# Side-chain replacements in a nanobody against a PRD domain-containing protein

The target is a PRD domain-containing protein.

Target sequence: MRRTVMDDQLALRIQLFREGGQVKPEVADFVAAELAALEAEGHLVTEATAAMLTSHLMMAVGRLLNGEPIEQFLTDDQVAAELADHPEAVVRARAVAARAERELGAALPESEINFLGMHLAVLARHSPPAATS

Starting nanobody, numbered sequentially rather than by an antibody scheme: QVQLQESGGGLVQAGGSLRLSCAGSGRTFLIMVMAWFRQAPGKEREFVSSISLLLGRAVYRDSVKGRFTIARDNAANAVYLQMNSLKPEDTAVYYCAASFDFRRVDYWGQGTQVTVSS

Predicted complex (target, then binder):
Amino acid sequence: MRRTVMDDQLALRIQLFREGGQVKPEVADFVAAELAALEAEGHLVTEATAAMLTSHLMMAVGRLLNGEPIEQFLTDDQVAAELADHPEAVVRARAVAARAERELGAALPESEINFLGMHLAVLARHSPPAATS
Amino acid sequence: QVQLQESGGGLVQAGGSLRLSCAGSGRTFLIMVMAWFRQAPGKEREFVSSISLLLGRAVYRDSVKGRFTIARDNAANAVYLQMNSLKPEDTAVYYCAASFDFRRVDYWGQGTQVTVSS
Repeated sequence: MRRTVMDDQLALRIQLFREGGQVKPEVADFVAAELAALEAEGHLVTEATAAMLTSHLMMAVGRLLNGEPIEQFLTDDQVAAELADHPEAVVRARAVAARAERELGAALPESEINFLGMHLAVLARHSPPAATS
Repeated sequence: QVQLQESGGGLVQAGGSLRLSCAGSGRTFLIMVMAWFRQAPGKEREFVSSISLLLGRAVYRDSVKGRFTIARDNAANAVYLQMNSLKPEDTAVYYCAASFDFRRVDYWGQGTQVTVSS
């Protein structure tokens, strides 16, 4: 495993979810692959930039596969505001959700796809591309 | 396992202020969100505010926006809730909550009573 693909602290985060029984190994492997793909696209993927995304994706998929209910906070307006300037994040979130359904049978509801989009938008904000402007 | 300890509750006059604190201990590395909920007698527990521990983003129930401020202290694994311009309808037991991801409370504190009089 490449050390630069998986920051040590981020890898520890995934390991702790797995060992603590919060998620099955196939969920952890899926999330690790999605993080590697984001890094390959040029995002900075470390504990500092991606811990929230990693935890959310692990728990959203893991809880869904375990039949656990997904509670709702009063956050939908906040999520919409975050996504307003990041249409690519929503597209990316839908792609991740499609892969989760295909690979794990995890059919994420629309509210979770939007929540994932919020986390992807935050990741993009902390991972500035090469400056050309 | 994570344990949450609230402090700072008490009796205060309408218009006054209180600051609640919640310290987390145990295996807190996985906790990404801390939140405050409250429950008044005869009512359901309701969301008050939350904060991302990594990014610092705060969310508030509409009825407390502009009066309450949530803040984090990552070094102490703690959050606090500054409550200003308190009203009698803010009277409740306030619970600290911790979550892996915003979507479900994974750990609850024992609660601290806030009573706003007159």

All structures and binding outcomes here are computed predictions, and none comes from an experiment.

## Design 1: D101I+R103A

Both replacements fall in the binder's CDR3. Asp101 lies against the target's His56 and Met59 and forms a salt bridge with its Arg63. Arg103 touches target His56 and Phe115, hydrogen-bonds to Ser111 and pairs with Glu112.

The variant's predicted grip on the target is looser than before, so the starting nanobody remains the current lead. Neither new residue can be placed reliably. Isoleucine and alanine are uncharged, and the lost salt bridges are a likely cause.

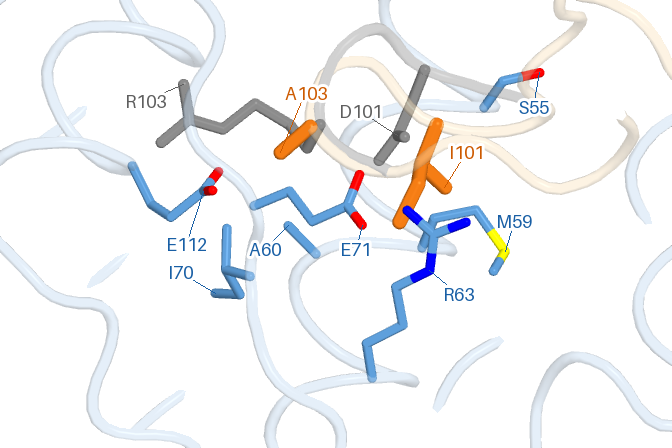
D101I+R103A laid onto the earlier pose, with old side chains gray, new ones orange and target residues, including Met59, Arg63 and Glu112, blue. The close-ups each come from a single predicted structure, whose polar contacts are dashed; the discussion ignores those that don't recur across predictions.

## Design 2: R27F+A58P

Arg27 in CDR1 only grazes target Leu16, and Ala58 in CDR2 has no lasting contact with the target.

If R27F+A58P is made, binding is expected to be poorer. The bound arrangement is uncertain, and the old contacts do not explain the loss. Proline restricts the backbone, so one possibility is a distorted CDR2.

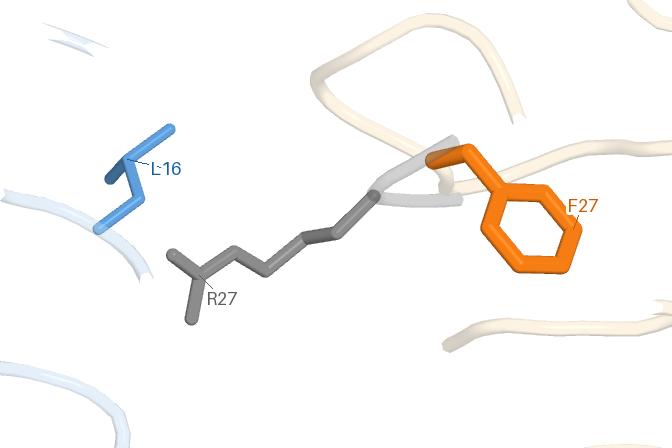
R27F overlaid on the earlier pose beside target Leu16.

## Design 3: S52T+D106N

The binder's Ser52, in CDR2, brushes the target's Met52. Asp106 in CDR3 forms a salt bridge with target Arg63.

S52T+D106N is a predicted loss for binding, and the new contacts are unclear. Asparagine keeps the shape of aspartate without its charge, which may weaken the attraction to Arg63, although threonine's added methyl group could also contribute.

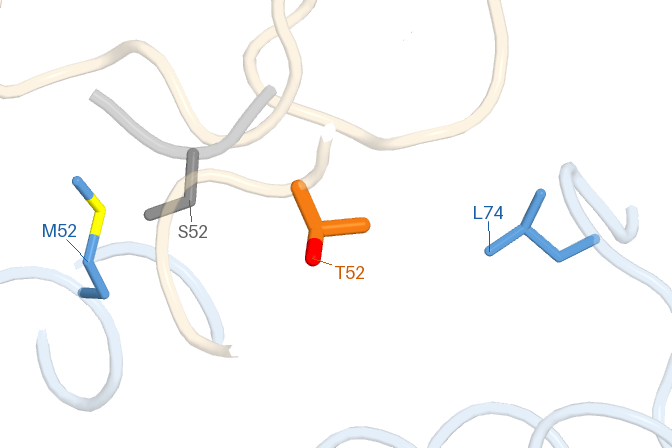
S52T with target Met52 and Leu74.

## Design 4: F29L+R104Y

Phe29 in CDR1 rests against target Leu12, Arg13, Leu16 and Glu47, with a backbone hydrogen bond to Arg13. Arg104 in CDR3 pairs with target Glu68 but also presses against the like-charged Arg63.

In terms of modelled binding, F29L+R104Y is a step backward from the current lead. No dependable pose emerges. Tyrosine removes the like charge, but any benefit may be outweighed by its bulk, the missing salt bridge or the smaller side chain at position 29.

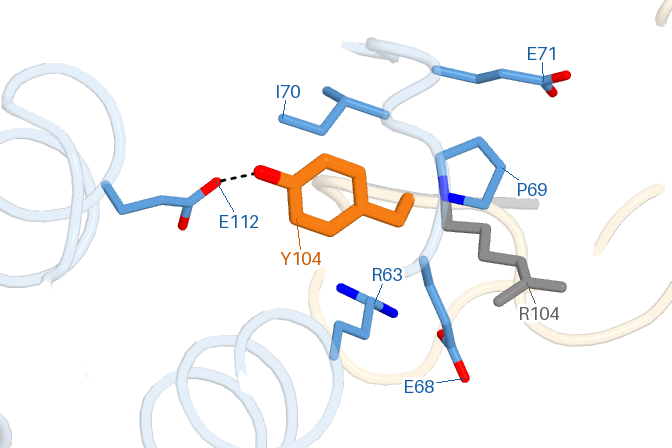
R104Y near target Arg63, Glu68 and Glu71.

## Design 5: L54M+D106R

Leu54 in CDR2 lightly touches target Ala48, Ala51 and Met52, while Asp106 in CDR3 pairs with target Arg63.

Taken as a pair, these replacements appear to disfavor computed binding. Their placement is unresolved. Reversing the charge at position 106 plausibly turns attraction to Arg63 into repulsion, though methionine's share of the loss is unknown.

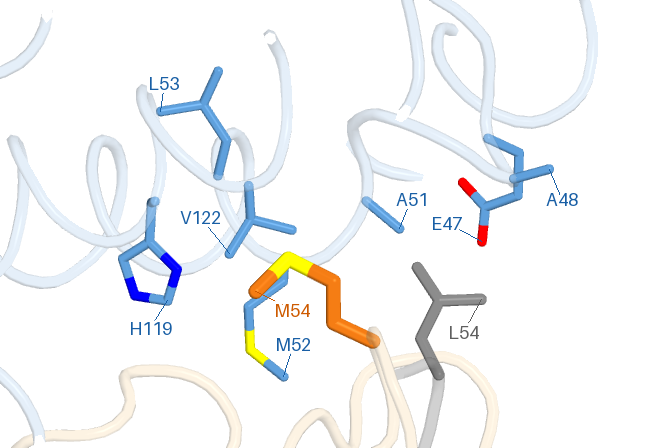
L54M superimposed on the earlier pose, with target Ala48, Ala51 and Met52.

## Design 6: L30F+A58S

Leu30 in CDR1 nestles against target Arg13, Leu16 and Phe17. Ala58 in CDR2 makes no consistent contact.

The L30F+A58S variant is predicted to hold the target more loosely, and the starting nanobody is still the current lead. With no trustworthy geometry to inspect, we can only infer that a phenyl ring may be too large for the space leucine fills.

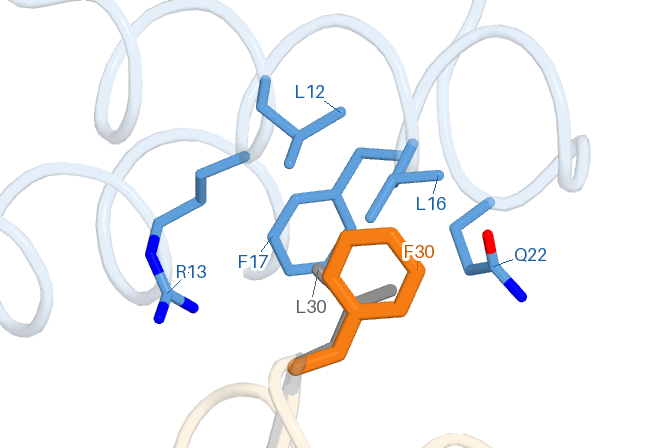
L30F laid onto the earlier pose, facing target Arg13, Leu16 and Phe17.

## Design 7: M32V+F102D

Met32 in CDR1 contacts target Ala51 and Met52. Phe102 in CDR3 sits among target Met52, Phe115 and His119.

If M32V+F102D is made, binding is predicted to be better, and this design becomes the current lead. Val32 keeps the contact with Met52. Asp102 still touches Met52 and Phe115 and now hydrogen-bonds to His119. A carboxylate is a natural partner for histidine, and smaller side chains may let the loops settle more easily. Neither replacement can be credited alone.

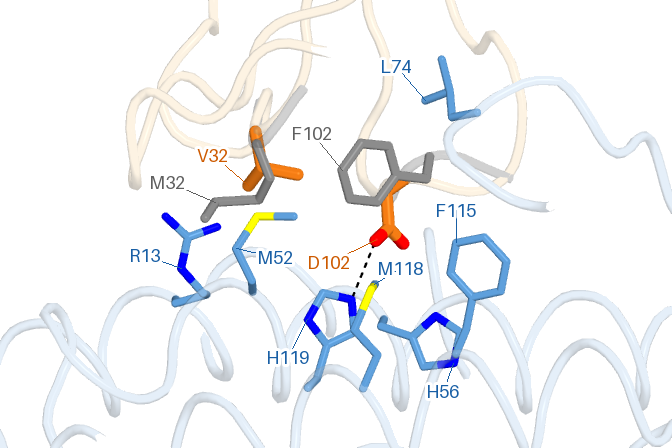
M32V+F102D with target Met52, Phe115 and His119.

## Design 8: L30F+D101N

In the current lead, Leu30 of CDR1 still meets target Arg13, Leu16 and Phe17. Asp101 of CDR3 touches target Met59 and forms a salt bridge with Arg63.

L30F+D101N is a large loss for predicted binding, with no reliable bound arrangement. Crowding at position 30 and loss of charge at 101 would fit designs 6 and 1 respectively, but neither effect is isolated.

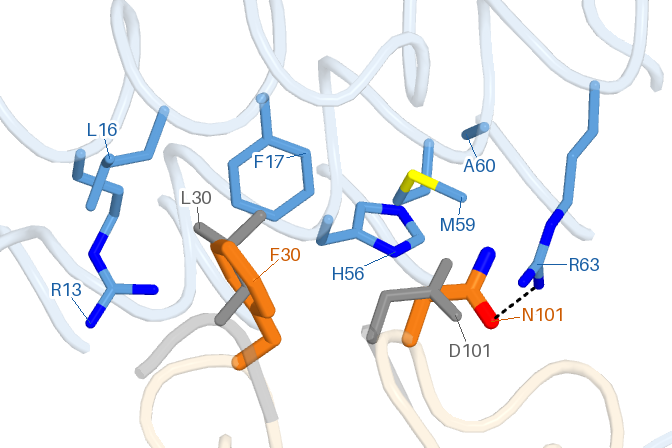
L30F+D101N with target Leu16, Phe17, Met59 and Arg63.

## Design 9: V32I+R103G

Val32 in CDR1 leans on target Met52. Arg103 in CDR3 lies along target His56 and Phe115, hydrogen-bonds to Ser111 and now forms salt bridges with Asp76 and Glu112.

For expected binding, V32I+R103G is a step back from the current lead. The new contacts cannot be assigned. Glycine gives up all of arginine's side-chain interactions and makes the loop more flexible, which probably matters more than an extra methyl group at position 32.

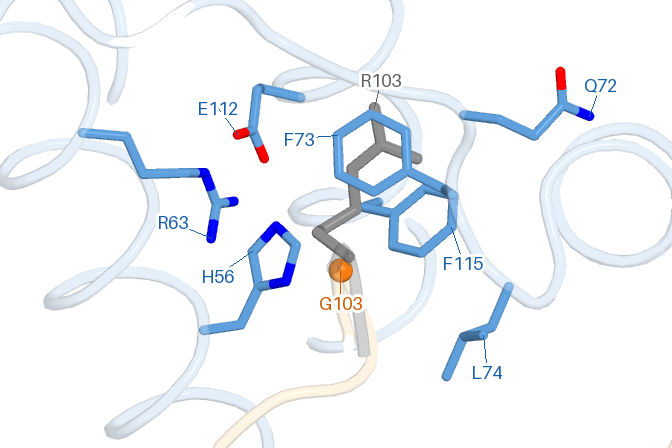
R103G near target His56, Glu112 and Phe115.

## Design 10: A35L+R103Y

Ala35, at the end of CDR1, scarcely reaches target Phe73 and Leu74. Arg103 ties CDR3 to the target's acidic Asp76 and Glu112.

Taken together, these replacements appear to strongly disfavor modelled binding. The pose is left undetermined. Tyrosine cannot reproduce the salt bridges, and leucine may crowd a position that alanine fits.

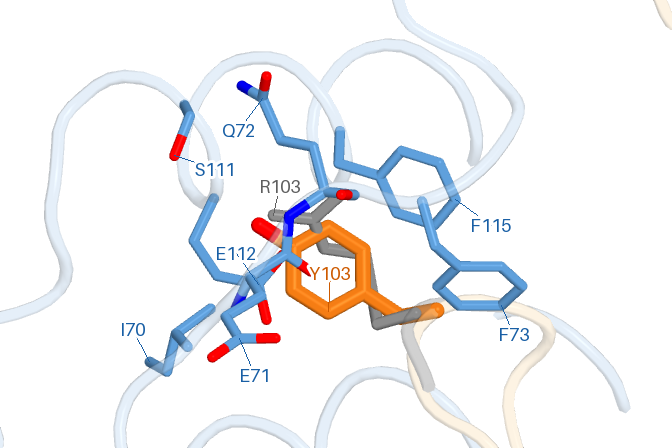
R103Y with target Phe73, Ser111, Glu112 and Phe115.

## Design 11: R57N+R103I

Arg57 in CDR2 makes only glancing contact with target Gln78 and Glu82. Arg103 in CDR3 engages target His56, Ser111 and Phe115 as well as its acidic partners.

The variant's computed grip is looser than the current lead's. Asn57 has no persistent contact, while Ile103 touches His56 and forms a backbone-to-backbone hydrogen bond with target Phe73. Elsewhere, binder Val33 and Ser99 gain contact with Phe73, binder Val59 reaches target Leu74, and binder Phe29 loses target Leu12. The added packing seems not to repay the loss of Arg103's charged interactions.

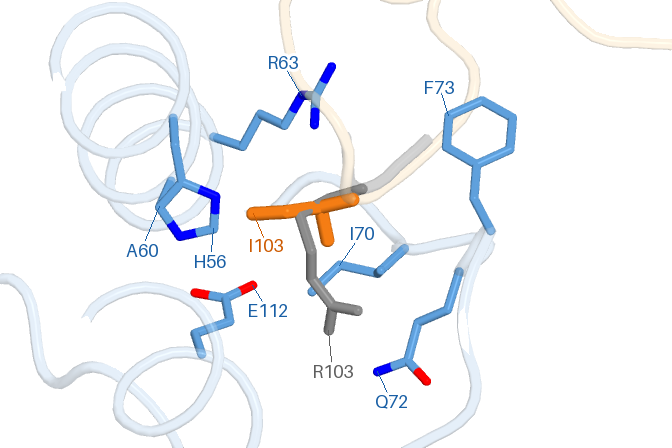
R103I beside target His56, Phe73 and Glu112.

## Design 12: R57S+F100Q

Arg57 in CDR2 skims target Gln78 and Glu82. Phe100 in CDR3 sets its ring against target Phe17, Gln22 and Met59.

With R57S+F100Q, binding is expected to be much poorer. Neither new side chain has a dependable position. Polar glutamine is probably a poor substitute for a ring on this largely hydrophobic patch, though the change at 57 may add to the cost.

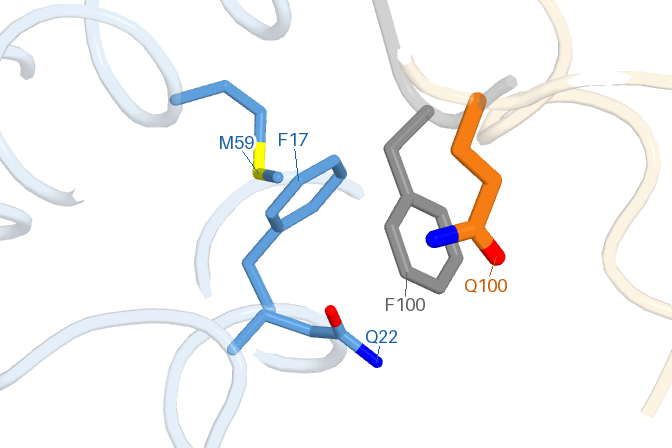
F100Q with target Phe17, Gln22 and Met59.

## Design 13: R57D+F100G

The same binder positions change. Arg57, near target Glu82, becomes acidic, and Phe100, against target Phe17, Gln22 and Met59, becomes glycine.

R57D+F100G is a large predicted loss for binding, and the complex is poorly defined. Glycine presumably leaves the hydrophobic patch uncovered, while Asp57 may repel Glu82.

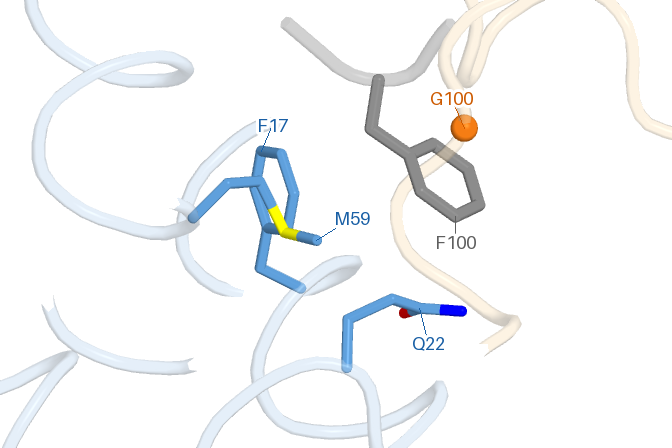
F100G overlaid on the earlier pose, with target Phe17, Gln22 and Met59.

## Design 14: L55D+D102L

Leu55 in CDR2 rests on target Met52. Asp102 in CDR3 touches target Met52 and Phe115 and hydrogen-bonds to His119.

In terms of predicted binding, L55D+D102L is neither a clear gain nor a clear loss, so design 7 remains the current lead. Asp55 has no stable contact, and Leu102 lies against target Met52, Phe73 and Phe115. Hydrophobic packing may compensate for what is given up, which suggests that the hydrogen bond to His119 is dispensable.

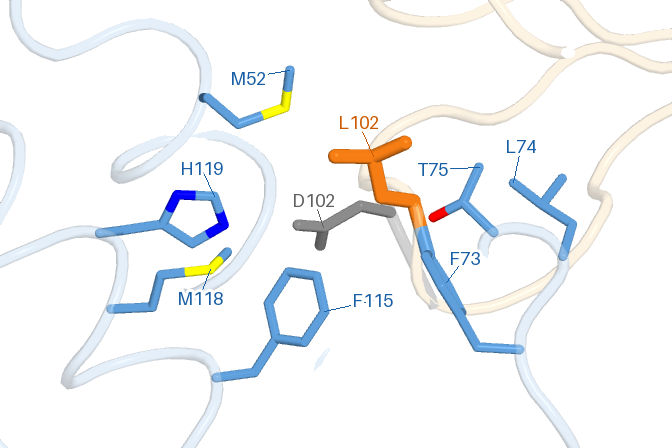
D102L among target Met52, Phe73, Phe115 and His119.

## Design 15: L54H+R104S

Leu54 in CDR2 now lies against target Ala51 and Met52. Arg104 in CDR3 still pairs with target Glu68 and presses on the like-charged Arg63.

As a pair, L54H+R104S appears to strongly favor computed binding, and it is carried forward into the current lead. His54 hydrogen-bonds to target Glu47 and fits against Glu47, Ala48 and Ala51. Ser104 hydrogen-bonds to Arg63. Binder Val32, Val33 and Ser50 also gain contacts with target Ala51, Met52 and Phe73, respectively.

Serine plausibly exchanges repulsion for a hydrogen bond without the bulk of design 4's tyrosine, while histidine offers Glu47 a polar partner. Their separate contributions are unknown.

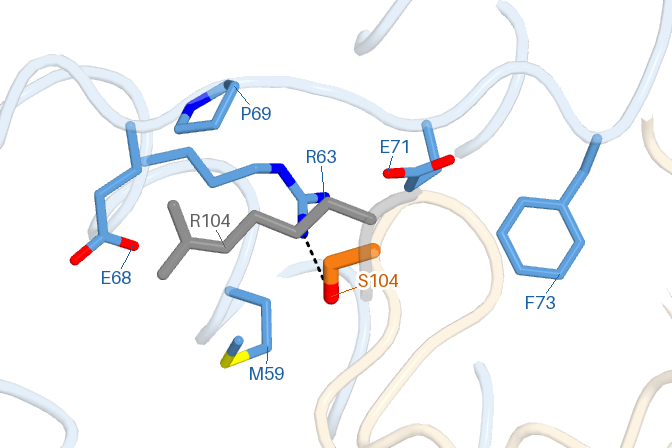
R104S near target Arg63, Glu68 and Phe73.

## Design 16: H54N+F100S

His54 in CDR2 hydrogen-bonds to target Glu47 and touches Ala48 and Ala51. Phe100 in CDR3 covers target Phe17, Gln22 and Met59.

The variant's predicted grip is far looser than before, and the current lead stands. Its contacts cannot be read with confidence. Losing the ring at 100 is the likelier cause, in line with designs 12 and 13, although asparagine may also pack less well than histidine.

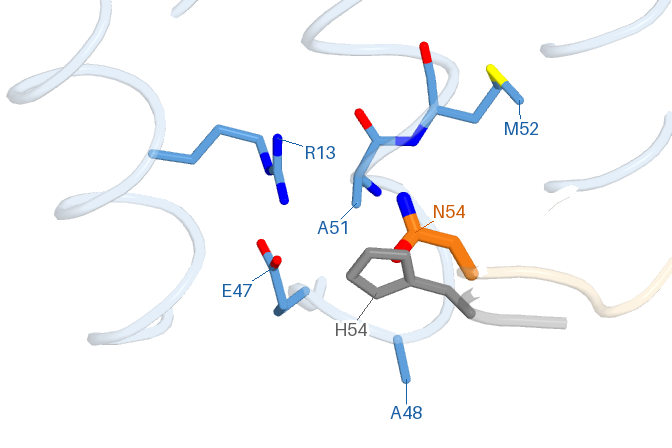
H54N laid onto the earlier pose, near target Glu47, Ala48 and Ala51.

## The resulting nanobody

Design 15 is the best overall. It carries M32V+L54H+F102D+R104S and is predicted to bind far better than the starting nanobody, with a confidently modelled interface.

Final sequence: QVQLQESGGGLVQAGGSLRLSCAGSGRTFLIVVMAWFRQAPGKEREFVSSISLHLGRAVYRDSVKGRFTIARDNAANAVYLQMNSLKPEDTAVYYCAASFDDRSVDYWGQGTQVTVSS

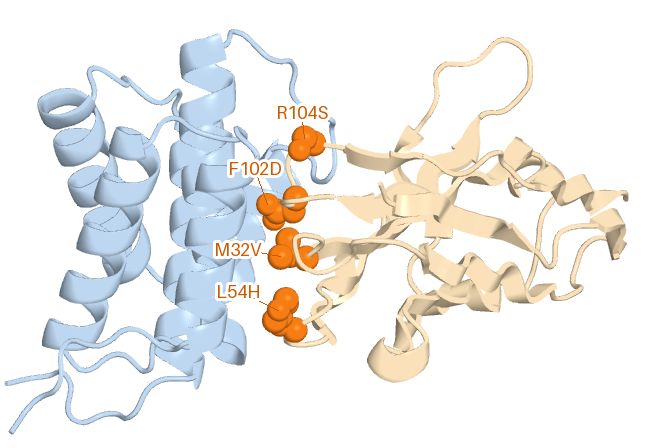
The whole final complex, with the target pale blue, the binder pale orange and the side chains that differ from the start as orange spheres.

## What this target wants from a binder

Because replacements always come in pairs here, preferences at single positions are inferences. In CDR3, the predictions favor an aromatic Phe100 against target Phe17 and Met59, an acidic Asp101 facing target Arg63, and a basic Arg103 reaching target Ser111 and Glu112. Binder position 102 accepts aspartate and apparently leucine, while 104 seems best served by a small polar residue that can hydrogen-bond to Arg63.

In CDR1, the predictions favor hydrophobic Phe29 and Leu30 against the target helix bearing Arg13 and Leu16, and a compact Val32 by target Met52. In CDR2, they favor a hydrogen-bonding His54 beside target Glu47. The binder's Phe37, Phe47 and Val105 also contact target Phe73, though their importance is untested.

The predictions argue against removing the ring at binder position 100, giving up the charges at 101, 103 or 106, adding bulk at 30 or 35, and placing proline at 58.